# Side-chain swaps in a minibinder against SsgA

Target, the sporulation protein SsgA from Frankiaceae: MTIRHDCVAAELTVRLVQPGGPPLPLAARIRYEQDDPFAVTVDFHTGPDSMVTWTFARDLLRDGVDAPSGEGDVQVWPAKLGGGPVSLEVSSPSGHALFELPRQKVVAFLERTYAAVPLDTESRHFDVEAFLSTLTGLGPEG

Starting binder, 92 residues: SGEKKKKEKELEEAFKEFLKKVVGLSEKEAERIAKKLVKLVKKKKLKELKKIADELDLDPAFFLSMLKRIYQSVIKGIPINFAFKKYKKKKR

Predicted structure:
């Protein structure tokens, strides 16, 4: 019997929007872990040995499927009136990127995450012992 | 010891950026609270950390999850991004 992670994941083909050129298709994987219940993570495969990972709020993604959503470093919105891809714009000191995610896959992924950890139950899945055990590198003795 | 002091300063700066970009505090307020957070995290003062979440009108589990993510990123020396919408305390 295989031990399974409490994880929801999906493989996506996303499009990196490029000024002055055609959008670049990229393989990506979006994932949600129940012990990190407020966040979703996307791994973007940007080259043969290159991967960029972004972690952002699950609720921000959900809200962005149907209407502009976001504050600070992440903006999510429907790319076209009445449907179409979900746009994800990310900014950091190291760069800026605009991706288009396939709507149907994003919606299905989110539905699976909310089936696993319903809205307003996230706190029950936060692992306090794991949090405390993480805090070892800068303990009182250094 | 110098390496641990450097990591503490990096942690303080990362907490400050979280407080500014995600929580929306001023530079001065974020700096003050970030210093307090470093002390409380080092001493594993869970109850006091939850009190800060309450004072900032944030869900405590959300707040702690962000502190965990920031802490791990600093200790492991990996880049941090603040791609989160703040998660307010439930009013029920």
């Amino acid at each position: 019997m295989t031990i399974r992670h409490d994880c929801v994941a999906a493989e996506l083909t996303v499009r990196l929007v490029q000024p002055g050129g055609p959008p670049l298709p990229l393989a990506a994987r979006i994932r949600y872990e129940q012990d990190d219940p407020f966040a979703v993570t996307v791994d973007f495969h940007t080259g043969p040995d290159s991967m960029v990972t972004w972690t952002f709020a699950r609720d921000l993604l959900r809200d962005g499927v149907d209407a502009p959503s976001g504050e600070g470093d992440v903006q999510v919105w429907p790319a076209k009136l009445g449907g179409g891809p979900v746009s994800l714009e990310v900014s950091s000191p190291s760069g800026h990127a605009l991706f288009e995610l396939p709507r149907q896959k994003v919606v299905a992924f989110l539905e699976r995450t909310y089936a696993a950890v319903p809205l307003d139950t996230e706190s029950r899945h936060f692992d306090v012992e794991a949090f405390l055990s993480t805090l070892t590198g800068l303990g009182p003795e250094g | 010891s110098g390496e641990k002091k450097k990591k503490e300063k990096e942690l303080e700066e990362a907490f400050k950026e979280f407080l500014k970009k995600v929580v929306g505090l001023s530079e001065k307020e974020a700096e003050r609270i970030a210093k307090k957070l470093v002390k409380l995290v080092k001493k594993k003062k869970l109850k006091e950390l939850k009190k800060i979440a309450d004072e900032l009108d944030l869900d405590p589990a959300f707040f702690l999850s962000m502190l965990k993510r920031i802490y791990q990123s600093v200790i492991k020396g990996i880049p941090i991004n603040f791609a989160f919408k703040k998660y307010k305390k439930k009013k029920r």

The site had two main parts. A helical stretch of the target, including Phe131, Thr134, Leu135 and Leu138, faced the binder's helices. Target strands around Trp54 to Ala57, flanked by Phe38 and acidic residues, met the binder's C-terminal loop.

All structures and changes in binding described here were predicted, not measured. Each step made swaps in the best design so far and was compared with it; only improvements were carried forward.

## 1. Arg69 to Ile, Phe84 to Asn

Binder Arg69, in helix 4, formed a salt bridge with target Asp36 and touched Thr55. Loop residue Phe84 lay against target Ala39 and Thr55 to Ala57. With both swaps present, predicted binding was diminished. No reliable pose emerged. Losing the charge pair, the aromatic packing or both may have been responsible.

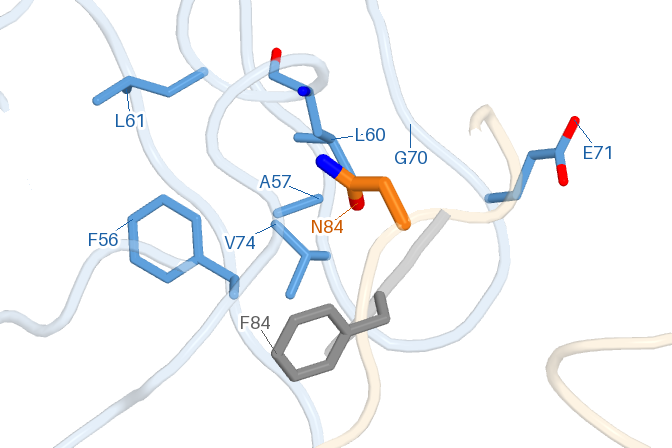
Phe84 to Asn, overlaid on the earlier pose near target Phe56 and Ala57, with the old side chain gray, the new one orange and target residues blue. These views use one predicted model apiece and draw its polar contacts as dashes; the discussion ignores those that don't recur across predictions.

## 2. Leu49 to Trp, Arg69 to Tyr

Binder Leu49, in helix 3, touched target Phe131, while Arg69 paired with target Asp36. When Trp and Tyr were introduced, the modelled complex was weaker. Its arrangement was uncertain. Tyr cannot form a salt bridge, and Trp may have been too bulky.

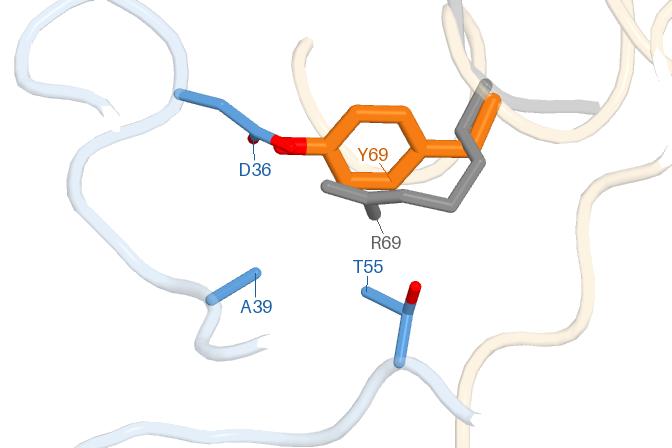
Arg69 to Tyr, overlaid on the earlier pose near target Asp36, Ala39 and Thr55.

## 3. Ala61 to Asp, Arg69 to Tyr

Binder Ala61, in helix 4, nestled against target Phe38, Ser123 and Phe126; Arg69 again started beside target Asp36. These swaps greatly impaired predicted binding. The binder could not be placed reliably. A carboxylate between aromatic rings probably compounded the loss of the salt bridge.

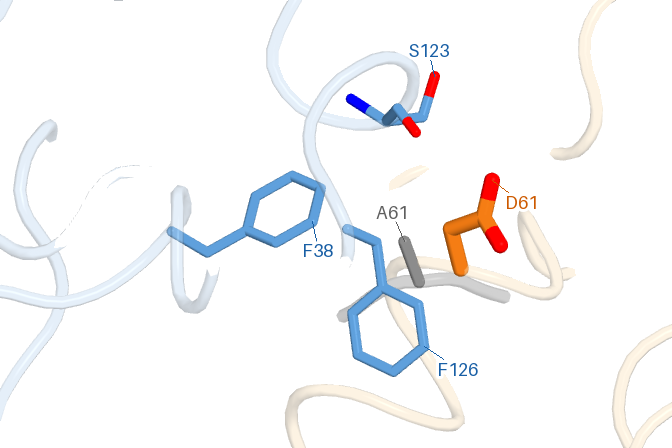
Ala61 to Asp, with target Phe38, Ser123 and Phe126.

## 4. Lys44 to Trp, Tyr71 to Phe

Binder loop residue Lys44 touched target Leu135. Tyr71, in helix 4, contacted target Thr134, Leu135 and Leu138 and hydrogen-bonded to the backbone from Thr136 to Leu138. The computed outcome for binding was a steep decline. Without a dependable pose, the effects of the bulky Trp and the missing hydroxyl remained unclear.

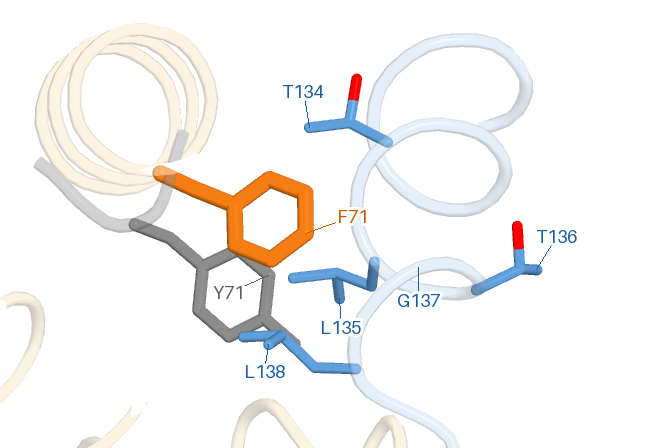
Tyr71 to Phe, with target Thr134 to Leu138.

## 5. Val41 to Phe, Asn81 to Arg

Binder Val41, in helix 2, touched target Leu135, and loop residue Asn81 touched target Trp54. The predicted consequence was weakened binding. Arg81 stayed on Trp54 and Phe41 additionally reached target Phe131, but binder Tyr71 lost its contact with Leu135 and its bond to Thr136. The larger ring may have disturbed neighboring packing.

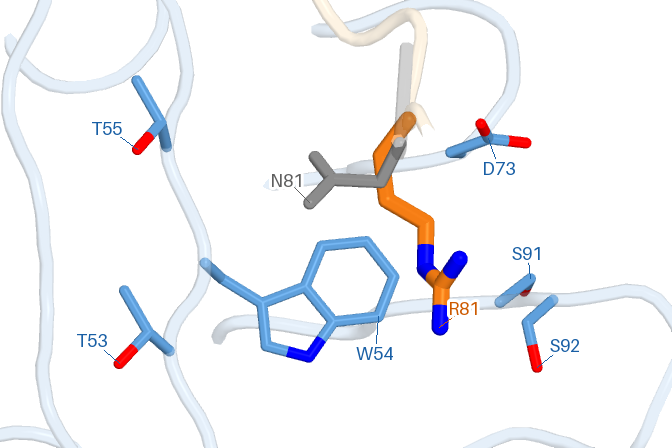
Asn81 to Arg, with target Thr53, Trp54 and Thr55.

## 6. Lys4 to Glu, Lys68 to Arg, Lys85 to Arg

Binder Lys4, in helix 1, only grazed target Leu138. Lys68, in helix 4, lay on target Phe131 and Thr134, and loop residue Lys85 paired with target Asp63. With these swaps, predicted binding was enhanced, and all three were kept.

Arg68 added a hydrogen bond to the target's Asp35 backbone. Arg85 retained Asp63 and gained a salt bridge with target Glu71 and a hydrogen bond to Ser69, although it approached the like-charged target Arg62. Glu4 remained peripheral. Arginine's broad guanidinium group can engage several partners, which plausibly suited these acidic edges.

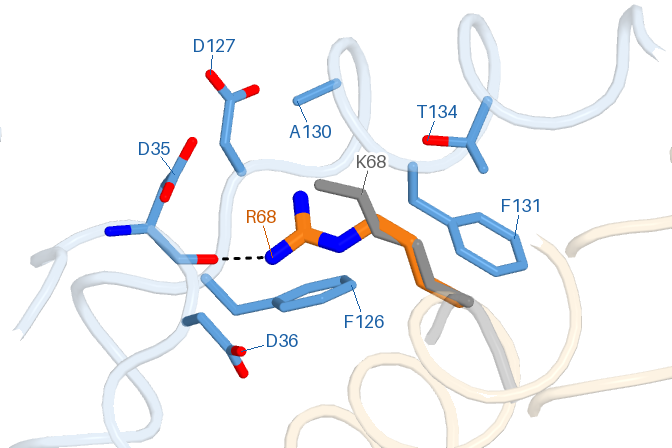
Lys68 to Arg, with target Asp35, Phe131 and Thr134.

## 7. Gly24 to Lys, Tyr71 to Val

Binder loop residue Gly24 had no lasting target contact, whereas Tyr71 packed on and hydrogen-bonded to the end of the target helix. When Lys and Val were introduced, the modelled complex was tighter, and both were carried forward.

Val71 kept target Thr134, Leu135 and Leu138 without the backbone bonds, and Lys24 made no stable contact. Binder Val41 gained Leu138 and Lys44 bonded to Thr136, though Arg68 lost its backbone bond. The smaller residue may have let its neighbors settle closer. Tyrosine's hydroxyl was apparently dispensable here.

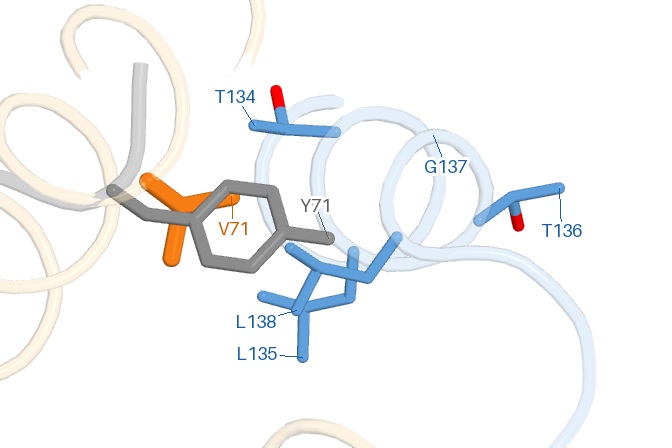
Tyr71 to Val, with target Thr134 to Leu138.

## 8. Ser65 to Gln, Arg68 to Tyr, Lys90 to Thr

Binder Ser65, in helix 4, touched target Phe126. Arg68 now paired with target Asp35, lay along Ala130 and Phe131 and bonded to Thr134. Lys90, in the tail, paired with target Asp120. The swaps severely impaired predicted binding.

Gln65 gained a hydrogen bond to target Asp36, but Tyr68 kept only Phe131 and Thr90 disengaged. The lost charge pairs probably outweighed the gain.

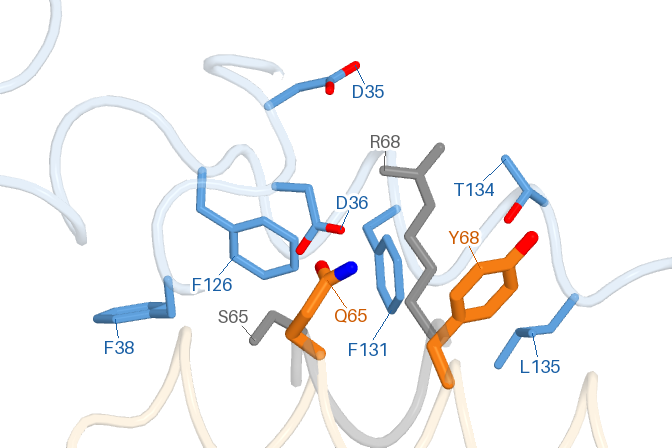
Arg68 to Tyr and Ser65 to Gln, with target Asp35, Asp36, Phe126 and Phe131.

## 9. Val41 to Met, Arg68 to Ala

Binder Val41 touched target Leu135 and Leu138, and Arg68 spanned target Asp35 and the helix around Thr134. The computed result was a large decline in binding. Met41 traded Leu138 for Phe131, and Ala68 retained only Phe131. As with Tyr68, losing arginine's reach and polar contacts was a likely contributor.

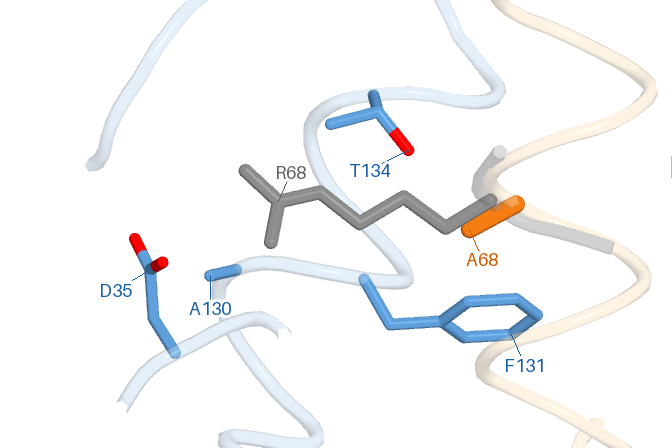
Arg68 to Ala, with target Asp35, Ala130, Phe131 and Thr134.

## 10. Asp59 to Leu, Tyr87 to Phe

In the binder's loops, Asp59 hydrogen-bonded to target Ser123 and Tyr87 rested on target Phe38. The predicted consequence was roughly preserved binding, so neither swap was kept. Both new side chains touched Phe38, and Phe87 also met the target's Asp59. Added nonpolar packing may have offset the lost bond.

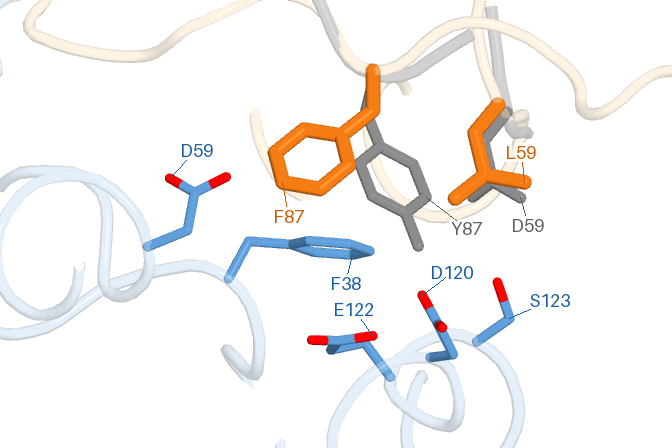
Tyr87 to Phe and Asp59 to Leu, with target Phe38, Asp59 and Ser123.

## 11. Val71 to Tyr, Arg85 to Lys, Tyr87 to Arg

Binder Val71 sat on the target helix, Arg85 engaged target Asp63, Ser69 and Glu71, and Tyr87 touched target Phe38. With these swaps, predicted binding appeared essentially unaffected.

Tyr71 regained backbone bonds, while binder Leu11 and Val41 lost target Leu138. Lys85 kept only the Asp63 salt bridge, but Arg87 paired with target Asp59 and Glu122. Gains and losses seemingly cancelled.

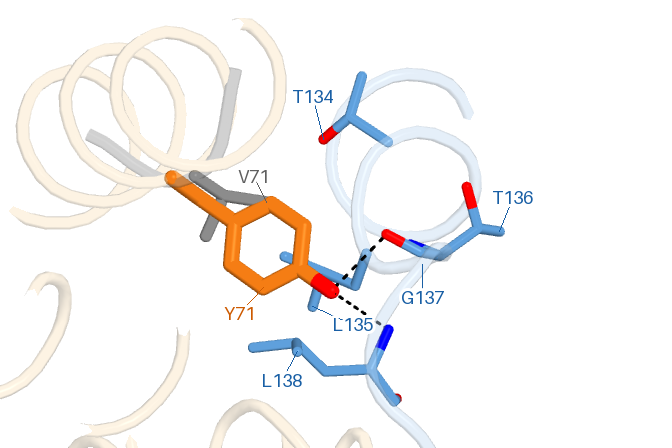
Val71 to Tyr, with target Thr134 to Leu138.

## 12. Ala61 to Gly, Phe84 to Ser

Binder Ala61 touched target Ser123 and Phe126, and Phe84 covered target Ala39, Phe56 and Ala57. When both were shortened, the modelled complex was weaker. Gly61 and Ser84 made only glancing contact, suggesting that nonpolar surface was left unfilled.

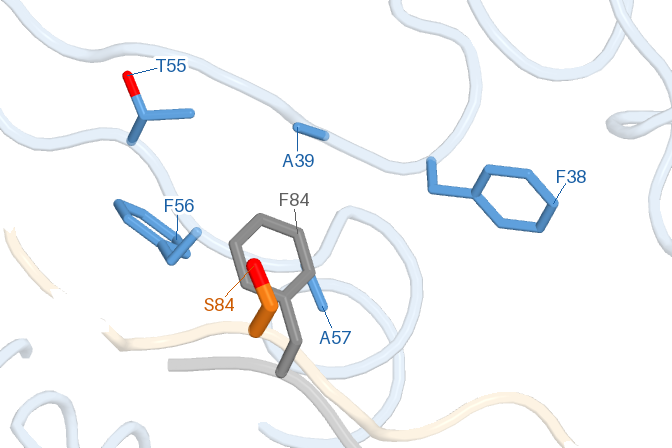
Phe84 to Ser, with target Ala39, Phe56 and Ala57.

## 13. Lys44 to Met, Leu49 to Arg

Binder Lys44 touched target Leu135 and bonded to Thr136, and Leu49 touched target Phe131. These swaps sharply impaired predicted binding. No trustworthy pose was found. Met cannot supply lysine's hydrogen bond, and Arg probably brought charge into a hydrophobic patch.

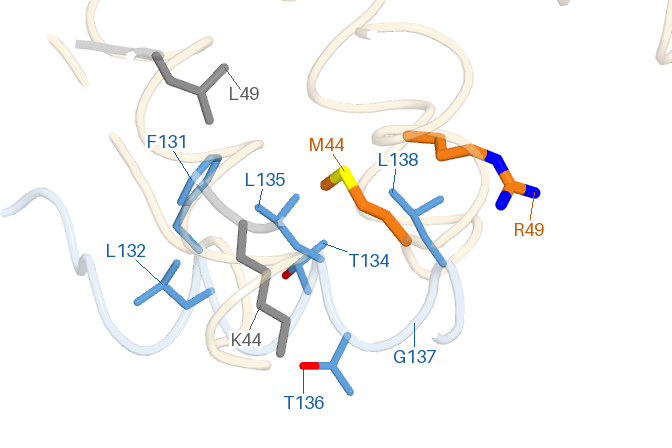
Lys44 to Met and Leu49 to Arg, overlaid on the earlier pose near target Phe131, Leu135 and Thr136.

## 14. Gln72 to Leu, Ile75 to Leu

In binder helix 4, Gln72 touched target Thr134, and Ile75 touched target Gly137 and Leu138. The computed outcome for binding was an improvement, and both swaps were retained. The contact partners were unchanged and did not explain the gain. Leucine's high helix propensity, or a more nonpolar surface against Thr134, may have helped.

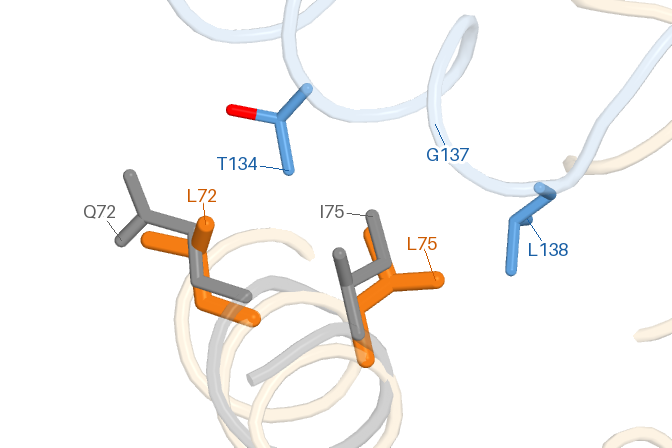
Ile75 to Leu and Gln72 to Leu, with target Thr134, Gly137 and Leu138.

## 15. Glu12 to Lys, Ser65 to Ala

Binder Glu12, in helix 1, had no persistent target contact, and Ser65 touched target Phe126. Predicted binding was largely preserved. Lys12 stayed out of the interface, while Ala65 touched target Phe38 as well as Phe126. Either small residue seemed to fit.

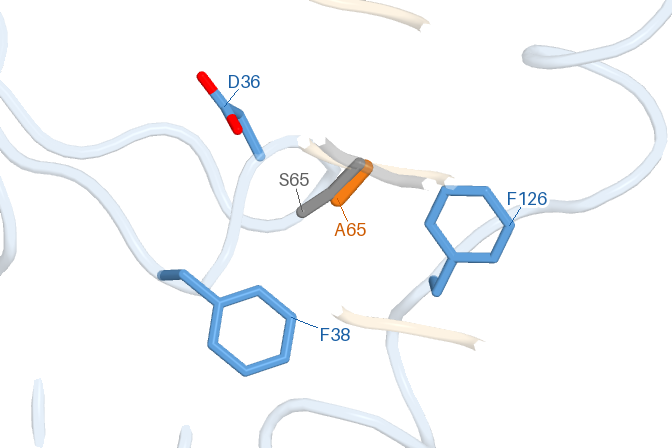
Ser65 to Ala, with target Asp36, Phe38 and Phe126.

## 16. Val41 to Leu, Leu72 to Asn

Binder Val41 contacted target Leu135 and Leu138, and Leu72 contacted target Thr134. In the presence of these swaps, predicted binding was greatly diminished. Leu41 exchanged Leu138 for Phe131, Asn72 scarcely reached Thr134, and binder Val71 lost Leu135. Crowding at 41 and a shorter-reaching polar residue at 72 may both have contributed.

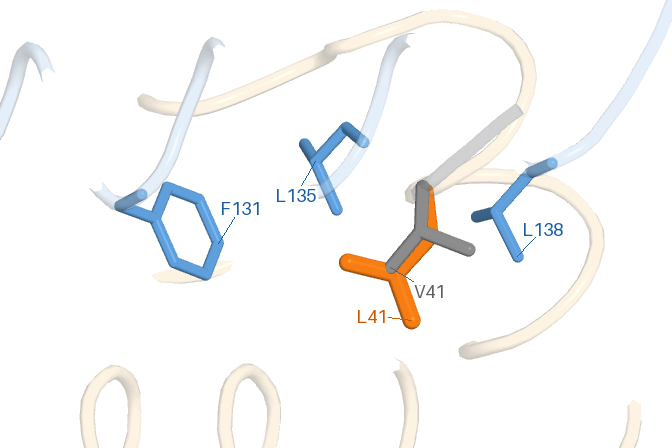
Val41 to Leu, with target Phe131, Leu135 and Leu138.

## 17. Leu46 to Ser, Leu49 to Arg

Both leucines of the binder's helix 3 pressed on target Phe131. When they were replaced, the modelled complex was much weaker. Neither Ser46 nor Arg49 held Phe131, and contacts elsewhere with target Ser123, Phe126 and Leu138 were lost. Uncovering the ring probably loosened the wider interface.

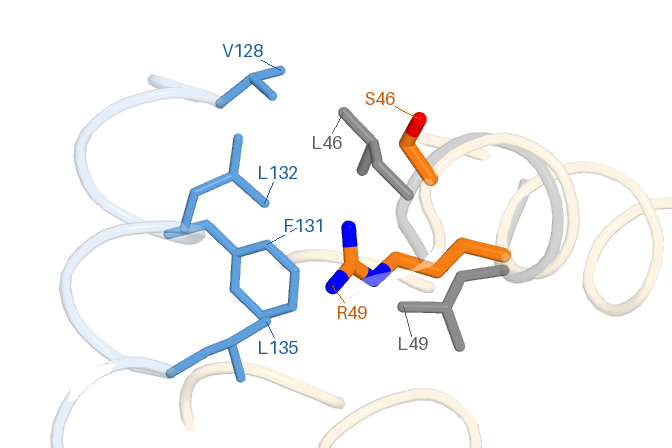
Leu49 to Arg and Leu46 to Ser, with target Val128, Phe131, Leu132 and Leu135.

## 18. Leu11 to Tyr, Leu46 to Val

Binder Leu11, in helix 1, touched target Leu138, and Leu46 touched target Phe131. The swaps impaired predicted binding. Both partners were retained and Val46 added target Leu132, though binder Val41 lost Leu138. These small shifts offered no clear explanation.

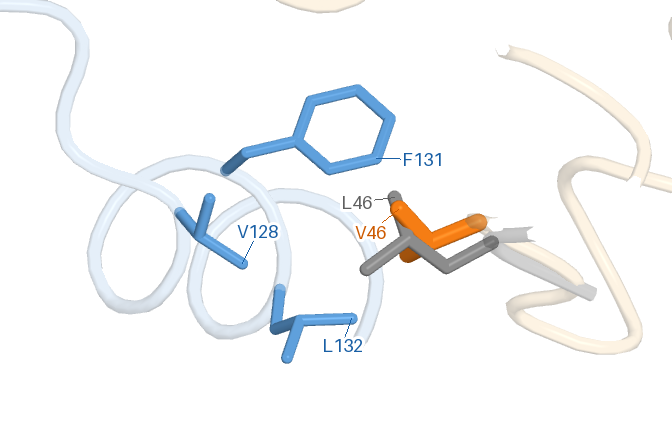
Leu46 to Val, with target Val128, Phe131 and Leu132.

## 19. Val41 to Leu, Lys44 to Leu

Binder Val41 lay on target Leu135 and Leu138, and Lys44 touched Leu135 and bonded to Thr136. The computed outcome for binding was a decline. Leu41 again traded Leu138 for Phe131, binder Val71 again lost Leu135, and Leu44 gave up Thr136. Crowding and the missing hydrogen bond were plausible causes.

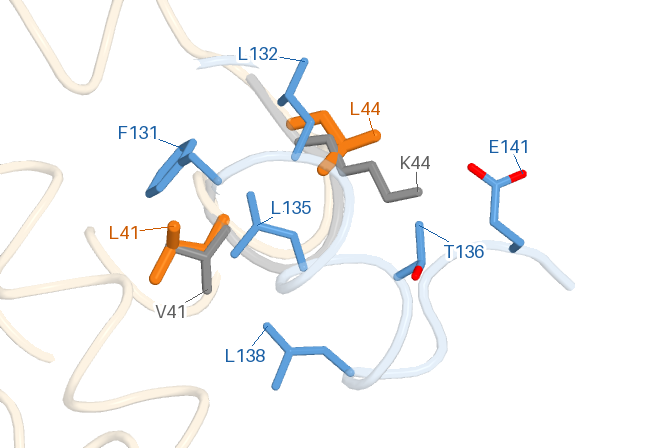
Lys44 to Leu and Val41 to Leu, with target Phe131, Leu135, Thr136 and Leu138.

## The best design

The design from step 14 was best overall: SGEEKKKEKELEEAFKEFLKKVVKLSEKEAERIAKKLVKLVKKKKLKELKKIADELDLDPAFFLSMLRRIVLSVLKGIPINFAFRKYKKKKR

It carried Lys4 to Glu, Gly24 to Lys, Lys68 to Arg, Tyr71 to Val, Gln72 to Leu, Ile75 to Leu and Lys85 to Arg. Its predicted binding was far better than the starting binder's, and its interface was modelled with confidence. In this model, binder Lys24 also paired with target Glu71.

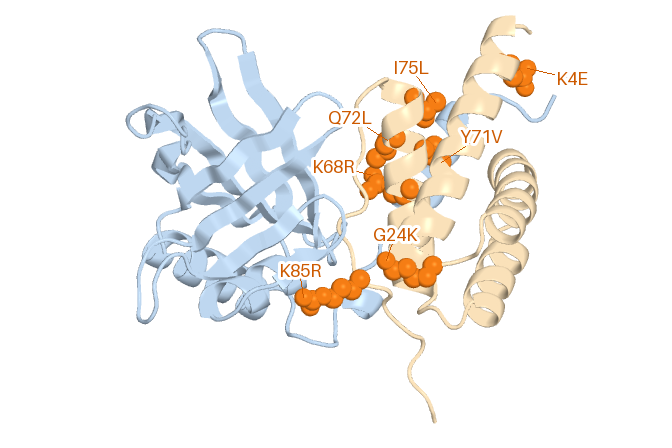
The final complex, with the target pale blue, the binder pale orange and side chains that differ from the start as orange spheres.

## What the target wants from a binder

Swaps were always made in combination, so single-position preferences are inferences. The predictions favored aliphatic cover for the target helix: binder Leu46 and Leu49 on Phe131, and Leu11, Val41, Val71, Leu72 and Leu75 along Thr134 to Leu138. They also favored binder Phe84 on the target strands, and Ala61 with a small residue at 65 beside target Phe126.

Around these patches, the predictions favored long, basic binder side chains: Arg68 between target Asp35 and Thr134, Arg69 at Asp36, Arg85 near Asp63 and Glu71, Lys90 at Asp120, and Lys44 at Thr136. Binder positions 12, 59 and 87 appeared more tolerant.

Predicted binding fell in every variant that enlarged binder Val41, placed charge at 49 or 61, shrank Phe84, or removed the positive charge at 44, 68 or 69. Those are the changes to avoid.